# Substitutions in a minibinder against a DNA repair methyltransferase

The target is a methylated-DNA--protein-cysteine methyltransferase from Sphingobacteriia: MFSSSIQSPIGVISIKADEEYVYCISCKEQEPEEFPSSSALTDLAAKQLNEYFEGRRSSFDFPIAQQGTDFQQSVWQELLNIPPGYPISYAALSRRMGTPLAIRAIAAANGRNNLMIVVPCHRVIGSSGTLVGYAGGLWRKKWLLEHEARMMQIGQLNLL

The starting design is an 89-residue minibinder: SKEVRALENIIYDEIDLGVGDVEELLKTPDMQKFKNDVLALGKDATNADAVAVLKKILGKDAKEYTEEDIQDMAAFLLTAVRWWRAKNQ

The predicted pose of the binder on its target:
């Protein structure tokens, strides 16, 4: 088991991996466990997350895996389809998945995501634009959403 | 009304859905079936009744969810039906 950490505008971000997959990306204060060694994989993830925070990257290509039910996996897979700067509602997500009866379970699966930012649970919001909830706190969710909105405009306007 | 507003607050507090989200969900075929089956049980339908209705509609797909998820889903959906009833009665 390997770990790395980075400093970010939303606090210290902890990255954990085995030999093959990054399995946890979280705020250190919520997941304080660390391992003695980093790996090429945790260093790659740290580099890409730094690039994201600097506004130079909006997608990630290192291997990820997290444990969950088939339903939870389907929710997390659908989250990967939500582009930065274009958050959607819980209702819209349930419609995309064809599971309107499951909207409460979709919200619960969203909150159980262990791979913050990379699996973009922060991009699901209330229909009225409310942030609803976020495991790392609403201020982090707000920051990430605003960061991504700026990044998409910066890509169009070349401002910074 | 006070009853409608109280039910809206419960829905909003649980997963922060607005009234428009609930109305859109209630238009779907599965939600119409859930709503109609619960309404047929009367105004005193319990959470256990809602769980039974939900499992019947999901059929084999119920296995994709934990029992805790099923109970949370059913409780939320029952609240949405009670909101609809109070607003439309």

At the centre of the target site, Pro100, Leu101, Ala102 and Ile103 form a hydrophobic ridge that runs into a helix carrying Arg104 and Ala105. Target Phe71 lies to one side. On another side are Tyr90, Ala91 and a more polar loop that includes Gly126, Ser127, Ser128 and Thr130.

All structures and binding effects described here are computed rather than measured. Each trial makes one substitution in the parent sequence, meaning the best design so far.

## Trial 1: L77I

Leu77, in binder helix 6, rests against target Leu101. If L77I is engineered into this binder, the target is predicted to find it an essentially unchanged partner.

Isoleucine touches the same leucine. The two side chains match in size and differ in branching, so this contact seems to tolerate a modest change of hydrophobic shape. The parent sequence keeps Leu77.

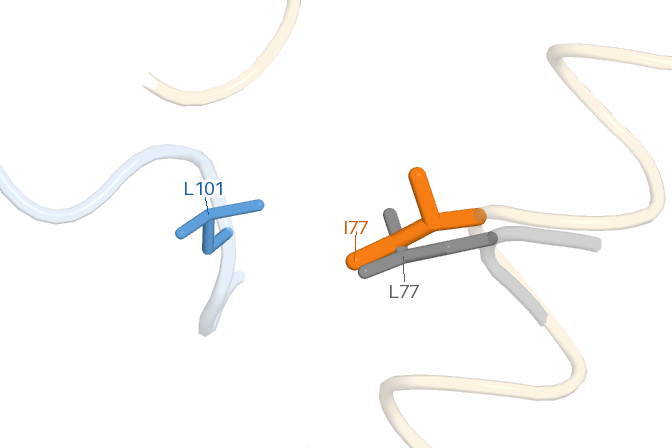
L77I beside target Leu101, with the old side chain in gray, the new one in orange and the target in blue. Throughout, dashed lines are the polar contacts of just the one model drawn; a bond that most other predictions lack is treated as absent in the text.

## Trial 2: Y65D

Tyr65 reaches from a binder loop to target Phe71, Ala102 and Ala105. In the prediction, the Y65D variant looks like a far worse binder than the parent sequence.

No reliable bound arrangement emerges. Aspartate is short and charged, and probably cannot cover the nonpolar patch that the tyrosine ring fits. Tyr65 stays.

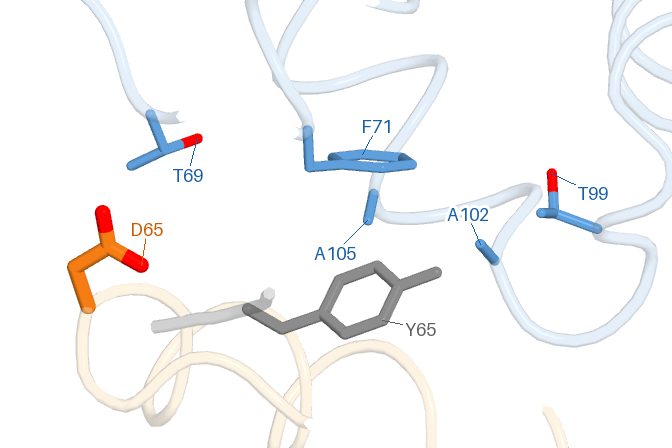
Y65D laid onto the parent's pose, near target Phe71, Ala102 and Ala105.

## Trial 3: L54M

Leu54, in binder helix 4, is another of the side chains surrounding target Leu101. Against the target, L54M is expected to make for a much worse binder.

The variant cannot be placed on the target with confidence. Methionine is also hydrophobic, so the likely problem is shape: its longer, more flexible chain may disturb the pocket that receives Leu101. The substitution is dropped.

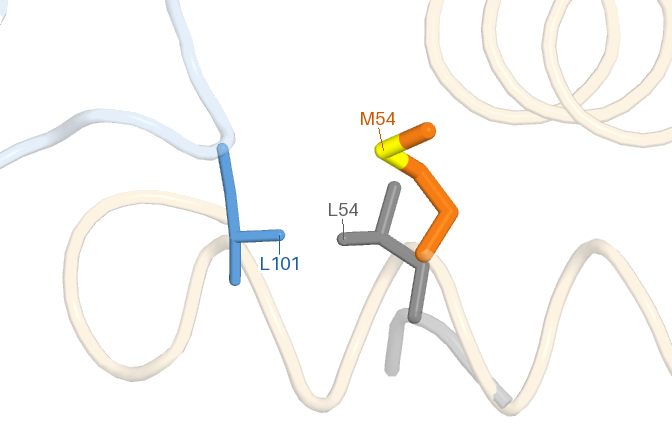
L54M overlaid on the parent's pose, with target Leu101.

## Trial 4: Y65W

This substitution puts a larger aromatic ring where binder Tyr65 meets target Phe71, Ala102 and Ala105. With Y65W built in, the target is predicted to find the binder a far looser partner.

As with aspartate, the binding mode becomes uncertain. Aromatic character alone is apparently not enough, and the two results suggest a space suited to tyrosine's particular size and shape. The parent sequence is unchanged.

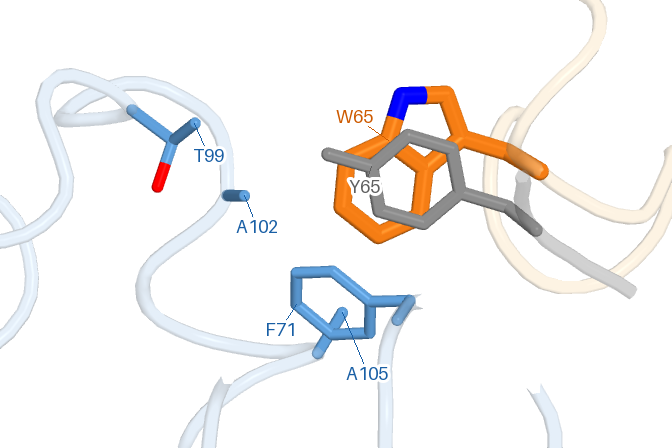
Y65W with target Phe71, Thr99, Ala102 and Ala105.

## Trial 5: M31L

Met31, in binder helix 3, lies against target Leu101. As modelled, the M31L variant looks like neither a better nor a worse binder than the parent sequence.

Leucine keeps that contact and also reaches target Pro100, while binder Tyr65 loses touch with target Ala105. These small changes may offset each other, with either hydrophobic residue serving adequately. Met31 is retained.

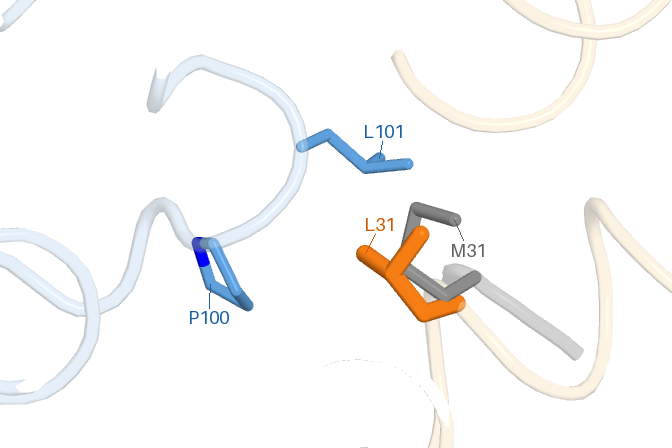
M31L next to target Pro100 and Leu101.

## Trial 6: D21P

Asp21, in binder helix 2, sits against target Ala91 and hydrogen-bonds to Ser127. D21P makes for a far worse predicted binder against this target.

Proline only grazes Ser127. Its side chain cannot accept a hydrogen bond, so losing the aspartate's polar attachment is the likely cause, although the rigid ring may also alter the backbone. Asp21 stays.

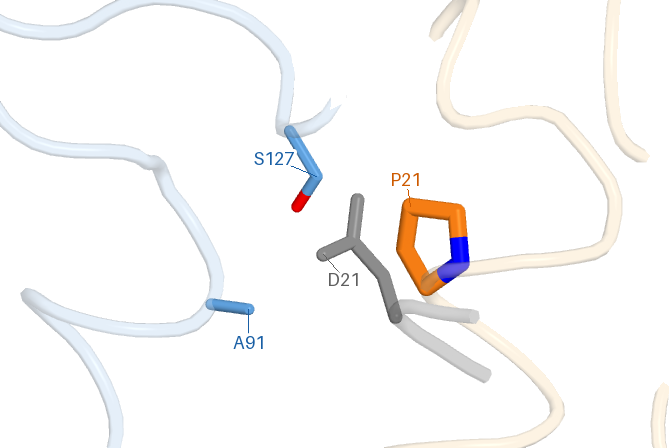
D21P with target Ala91 and Ser127.

## Trial 7: F76Q

Phe76, in binder helix 6, lies across target Ile103 and Arg104. If F76Q is introduced, the target is expected to find this binder a much looser partner.

The variant has no dependable position on the target. A phenyl ring can cover both isoleucine and the hydrocarbon stem of arginine, and a polar amide is probably a poor replacement for that broad surface. Phe76 is kept.

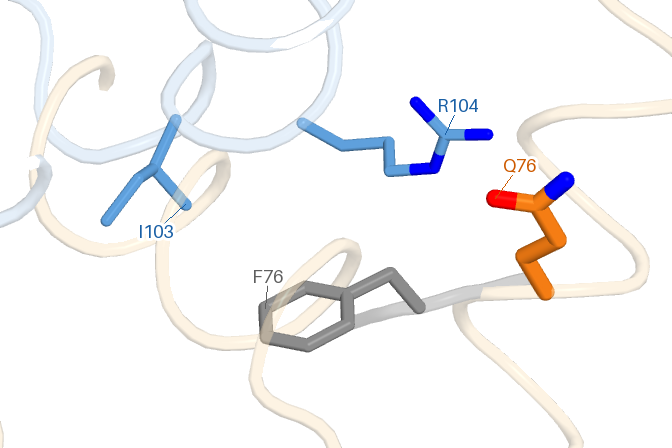
F76Q superimposed on the parent's pose, beside target Ile103 and Arg104.

## Trial 8: V19I

Val19, in binder helix 2, makes no consistent contact with the target. The V19I variant looks like a better binder than the parent sequence in the computed ranking.

Isoleucine makes no lasting contact either, but its neighbours change. Binder Leu17 now meets target Tyr90 and Ala107, and binder Asp21 gains a hydrogen bond to the backbone of target Ala91. In exchange, binder Ile15 leaves target Ile103, binder Asp16 loses its hydrogen bond to target Thr130, and binder Tyr65 leaves target Ala105.

The extra carbon may adjust the binder's internal packing and so reposition the adjacent loop, though the contacts alone do not settle the cause. V19I is carried forward.

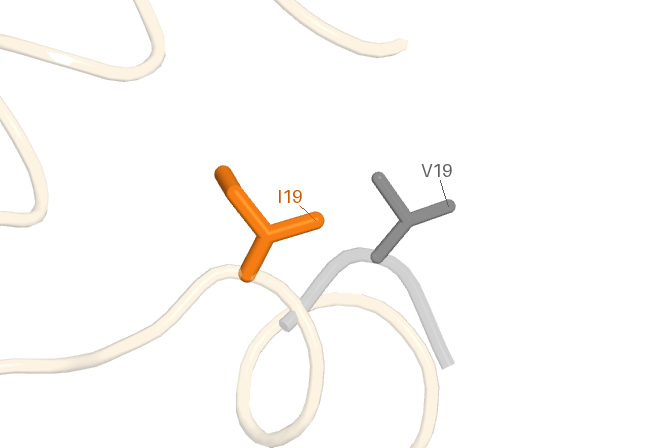
V19I, with no target residue close enough to be drawn.

## Trial 9: L25F

In the new parent sequence, Leu25 of binder helix 2 touches target Pro100. Against the target, L25F is predicted to make for a far worse binder.

Phenylalanine reaches both Pro100 and Leu101, but the binder shifts. Its Leu17 loses target Ala107, its Asp21 loses the hydrogen bond to the target Ala91 backbone, and its Glu24 also comes away from Ala91. The bulky ring seems to gain local contact by prying other parts of the interface loose. Leu25 remains.

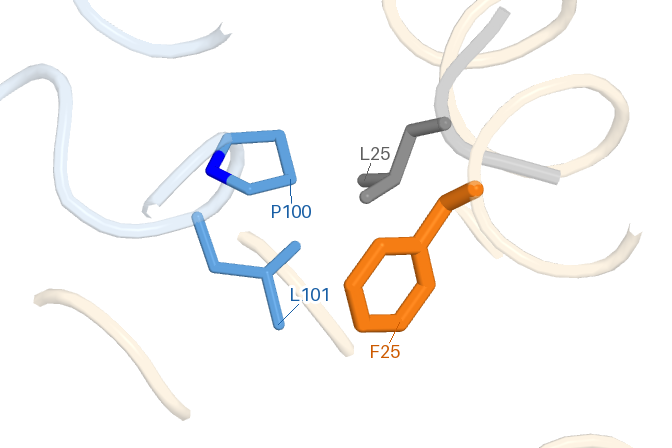
L25F with target Pro100 and Leu101, the parent binder laid onto the new pose.

## Trial 10: D21H

Binder Asp21 now hydrogen-bonds to the backbone of target Tyr90, Ala91 and Ser127 and to the Ser127 side chain, while touching Ile103. Once D21H is engineered in, the target is predicted to find the binder a far looser partner.

No trustworthy complex results. A compact carboxylate is well suited to accepting hydrogen bonds from backbone NH groups and a serine hydroxyl. The larger, mostly neutral histidine ring probably cannot reproduce that arrangement, and it is not adopted.

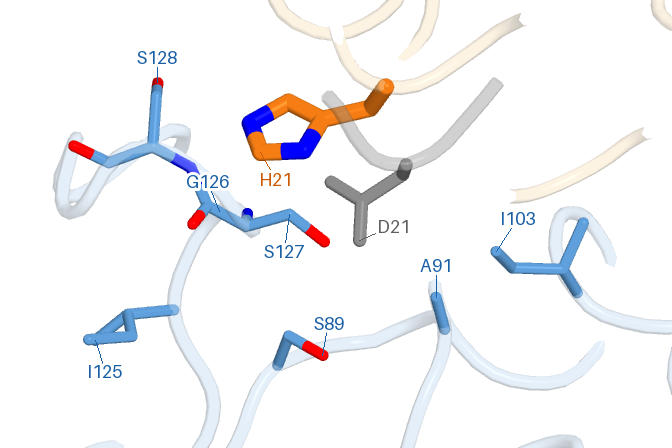
D21H laid onto the parent's pose, among target residues including Ala91, Ile103 and Ser127.

## Trial 11: G18D

Gly18 lies in the binder loop before helix 2 and has no stable contact with the target. By prediction, the G18D variant looks like a far better binder than the parent sequence.

The new aspartate nestles against target Gly126, Ser127 and Ser128, hydrogen-bonding to the backbone of both serines and to Thr130. Nearby, the backbone of binder Gly20 gains a hydrogen bond to target Ser128, and binder Asp21 settles against target Gly126 and Ser127. Binder Leu17 gives up target Ala107.

The carboxylate likely satisfies hydrogen-bond donors that glycine could not reach, drawing the two loops together. G18D joins V19I in the parent sequence.

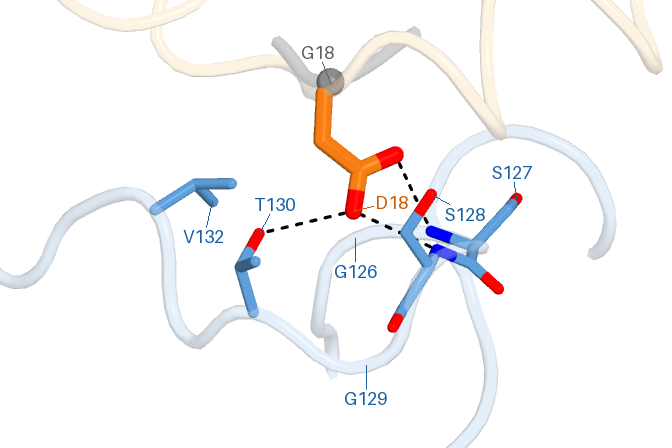
G18D beside the target loop containing Gly126, Ser127, Ser128 and Thr130.

## Trial 12: D21K

In this parent sequence, binder Asp21 hydrogen-bonds to target Ala91 and Ser127 and also touches Ile103 and Gly126. Against the target, D21K is computed to make for a much worse binder.

The variant's placement is unresolved. Lysine is long and positive, and it donates hydrogen bonds where the target appears to need an acceptor. Proline, histidine and lysine all remove the short carboxylate, the simplest explanation for their shared result. Asp21 is kept.

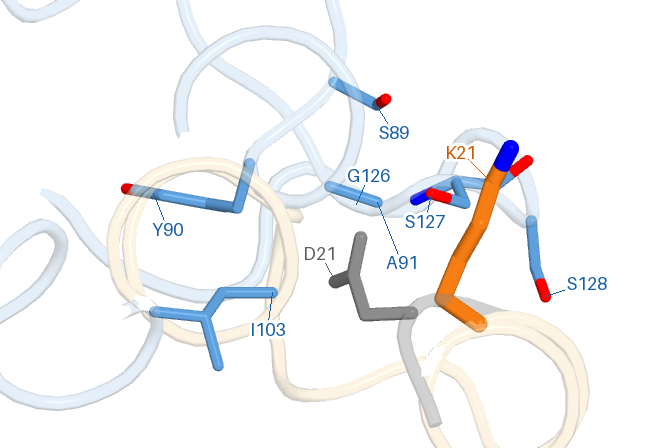
D21K overlaid on the parent's pose, near target Tyr90, Ala91, Ile103 and Ser127.

## Trial 13: D18H

Binder Asp18 lies along target Gly126 to Ser128 and hydrogen-bonds to Ser127, Ser128 and Thr130. If D18H is built into this binder, the target is expected to find it a far looser partner.

Histidine merely brushes Ser128. The backbone hydrogen bonds from binder Ile15 to target Arg104 and from binder Gly20 to target Ser128 disappear, and binder Asp21 loses target Ile103. Like glycine, histidine lacks the carboxylate this loop seems to favor, and its bulk may also push neighbours away. Asp18 stays.

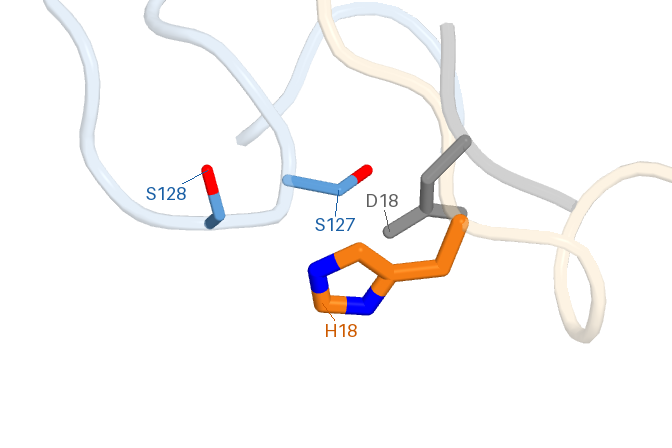
D18H with target Ser127 and Ser128, the parent binder laid onto the new pose.

## Trial 14: I15F

Ile15, in binder helix 1, leans on target Arg104 and hydrogen-bonds to it through its own backbone. The modelled I15F variant looks like a better binder than the parent sequence.

Phenylalanine preserves both interactions. Binder Asp16 now forms a salt bridge with Arg104, binder Leu17 presses on the same arginine, and binder Asp18 reaches target Val132. A salt bridge between binder Glu68 and target Arg112 is lost. The flat ring may help hold Arg104 where the binder's loop can engage it. I15F is carried forward.

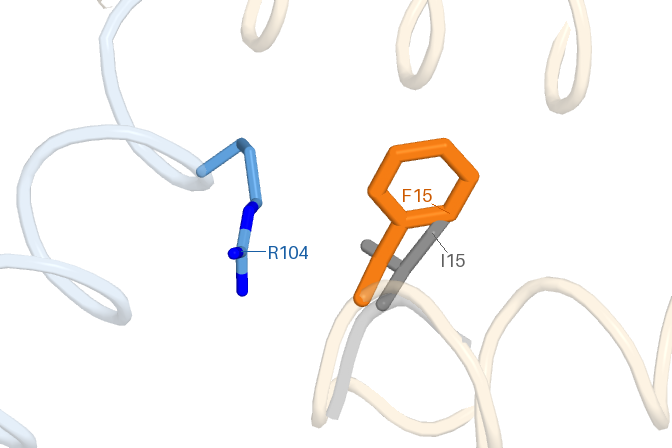
I15F alongside target Arg104.

## Trial 15: F76N

Binder Phe76 still covers target Ile103 and Arg104. Against the target, F76N is predicted to make for a far worse binder.

No convincing bound structure is obtained. Asparagine fares as glutamine did, which supports the idea that this position needs a large nonpolar surface. The parent sequence keeps Phe76.

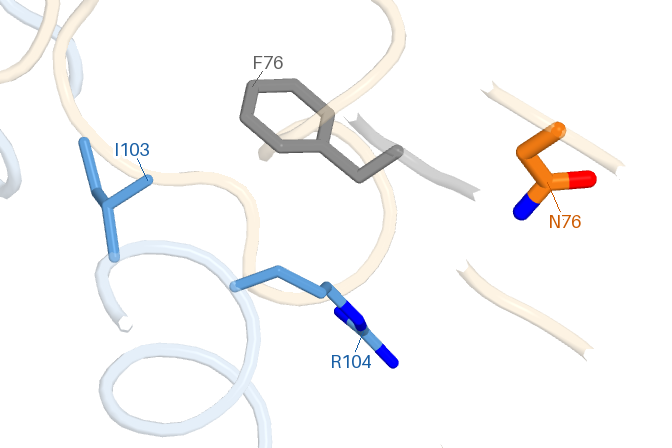
F76N superimposed on the parent's pose, with target Ile103 and Arg104.

## The final design: I15F, G18D and V19I

The highest-ranked variant is the one from trial 14: SKEVRALENIIYDEFDLDIGDVEELLKTPDMQKFKNDVLALGKDATNADAVAVLKKILGKDAKEYTEEDIQDMAAFLLTAVRWWRAKNQ

It is predicted to bind far better than the starting design, and its interface is modelled with confidence.

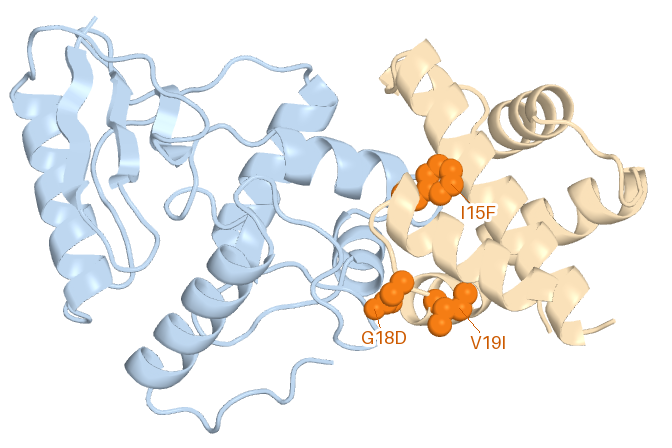
The whole final complex, with the target in pale blue, the binder in pale orange and the side chains of Phe15, Asp18 and Ile19 as orange spheres.

## What this target wants from a binder

At the target's polar loop, the predictions favor short, negatively charged hydrogen-bond acceptors. Binder Asp18 engages target Ser127, Ser128 and Thr130, while binder Asp21 bridges target Ser127 and Ala91. Histidine at either position, or proline or lysine at 21, is strongly disfavored. Between them, isoleucine is preferred to valine at 19, apparently through an indirect effect.

Around target Arg104, the favored design combines aromatic rings at binder positions 15 and 76 with salt bridges from binder Asp16 and Asp72, though those aspartates were not varied. Polar amides at 76 carry a large predicted cost.

Along the hydrophobic ridge, the predictions favor well-fitted side chains: binder Leu25 on target Pro100, binder Leu54 on target Leu101, and binder Tyr65 on target Phe71 and Ala102. Binder positions 31 and 77 tolerate the conservative swaps tried. Phenylalanine at 25, methionine at 54, and tryptophan or aspartate at 65 are best avoided, since shape appears to matter here as much as hydrophobicity.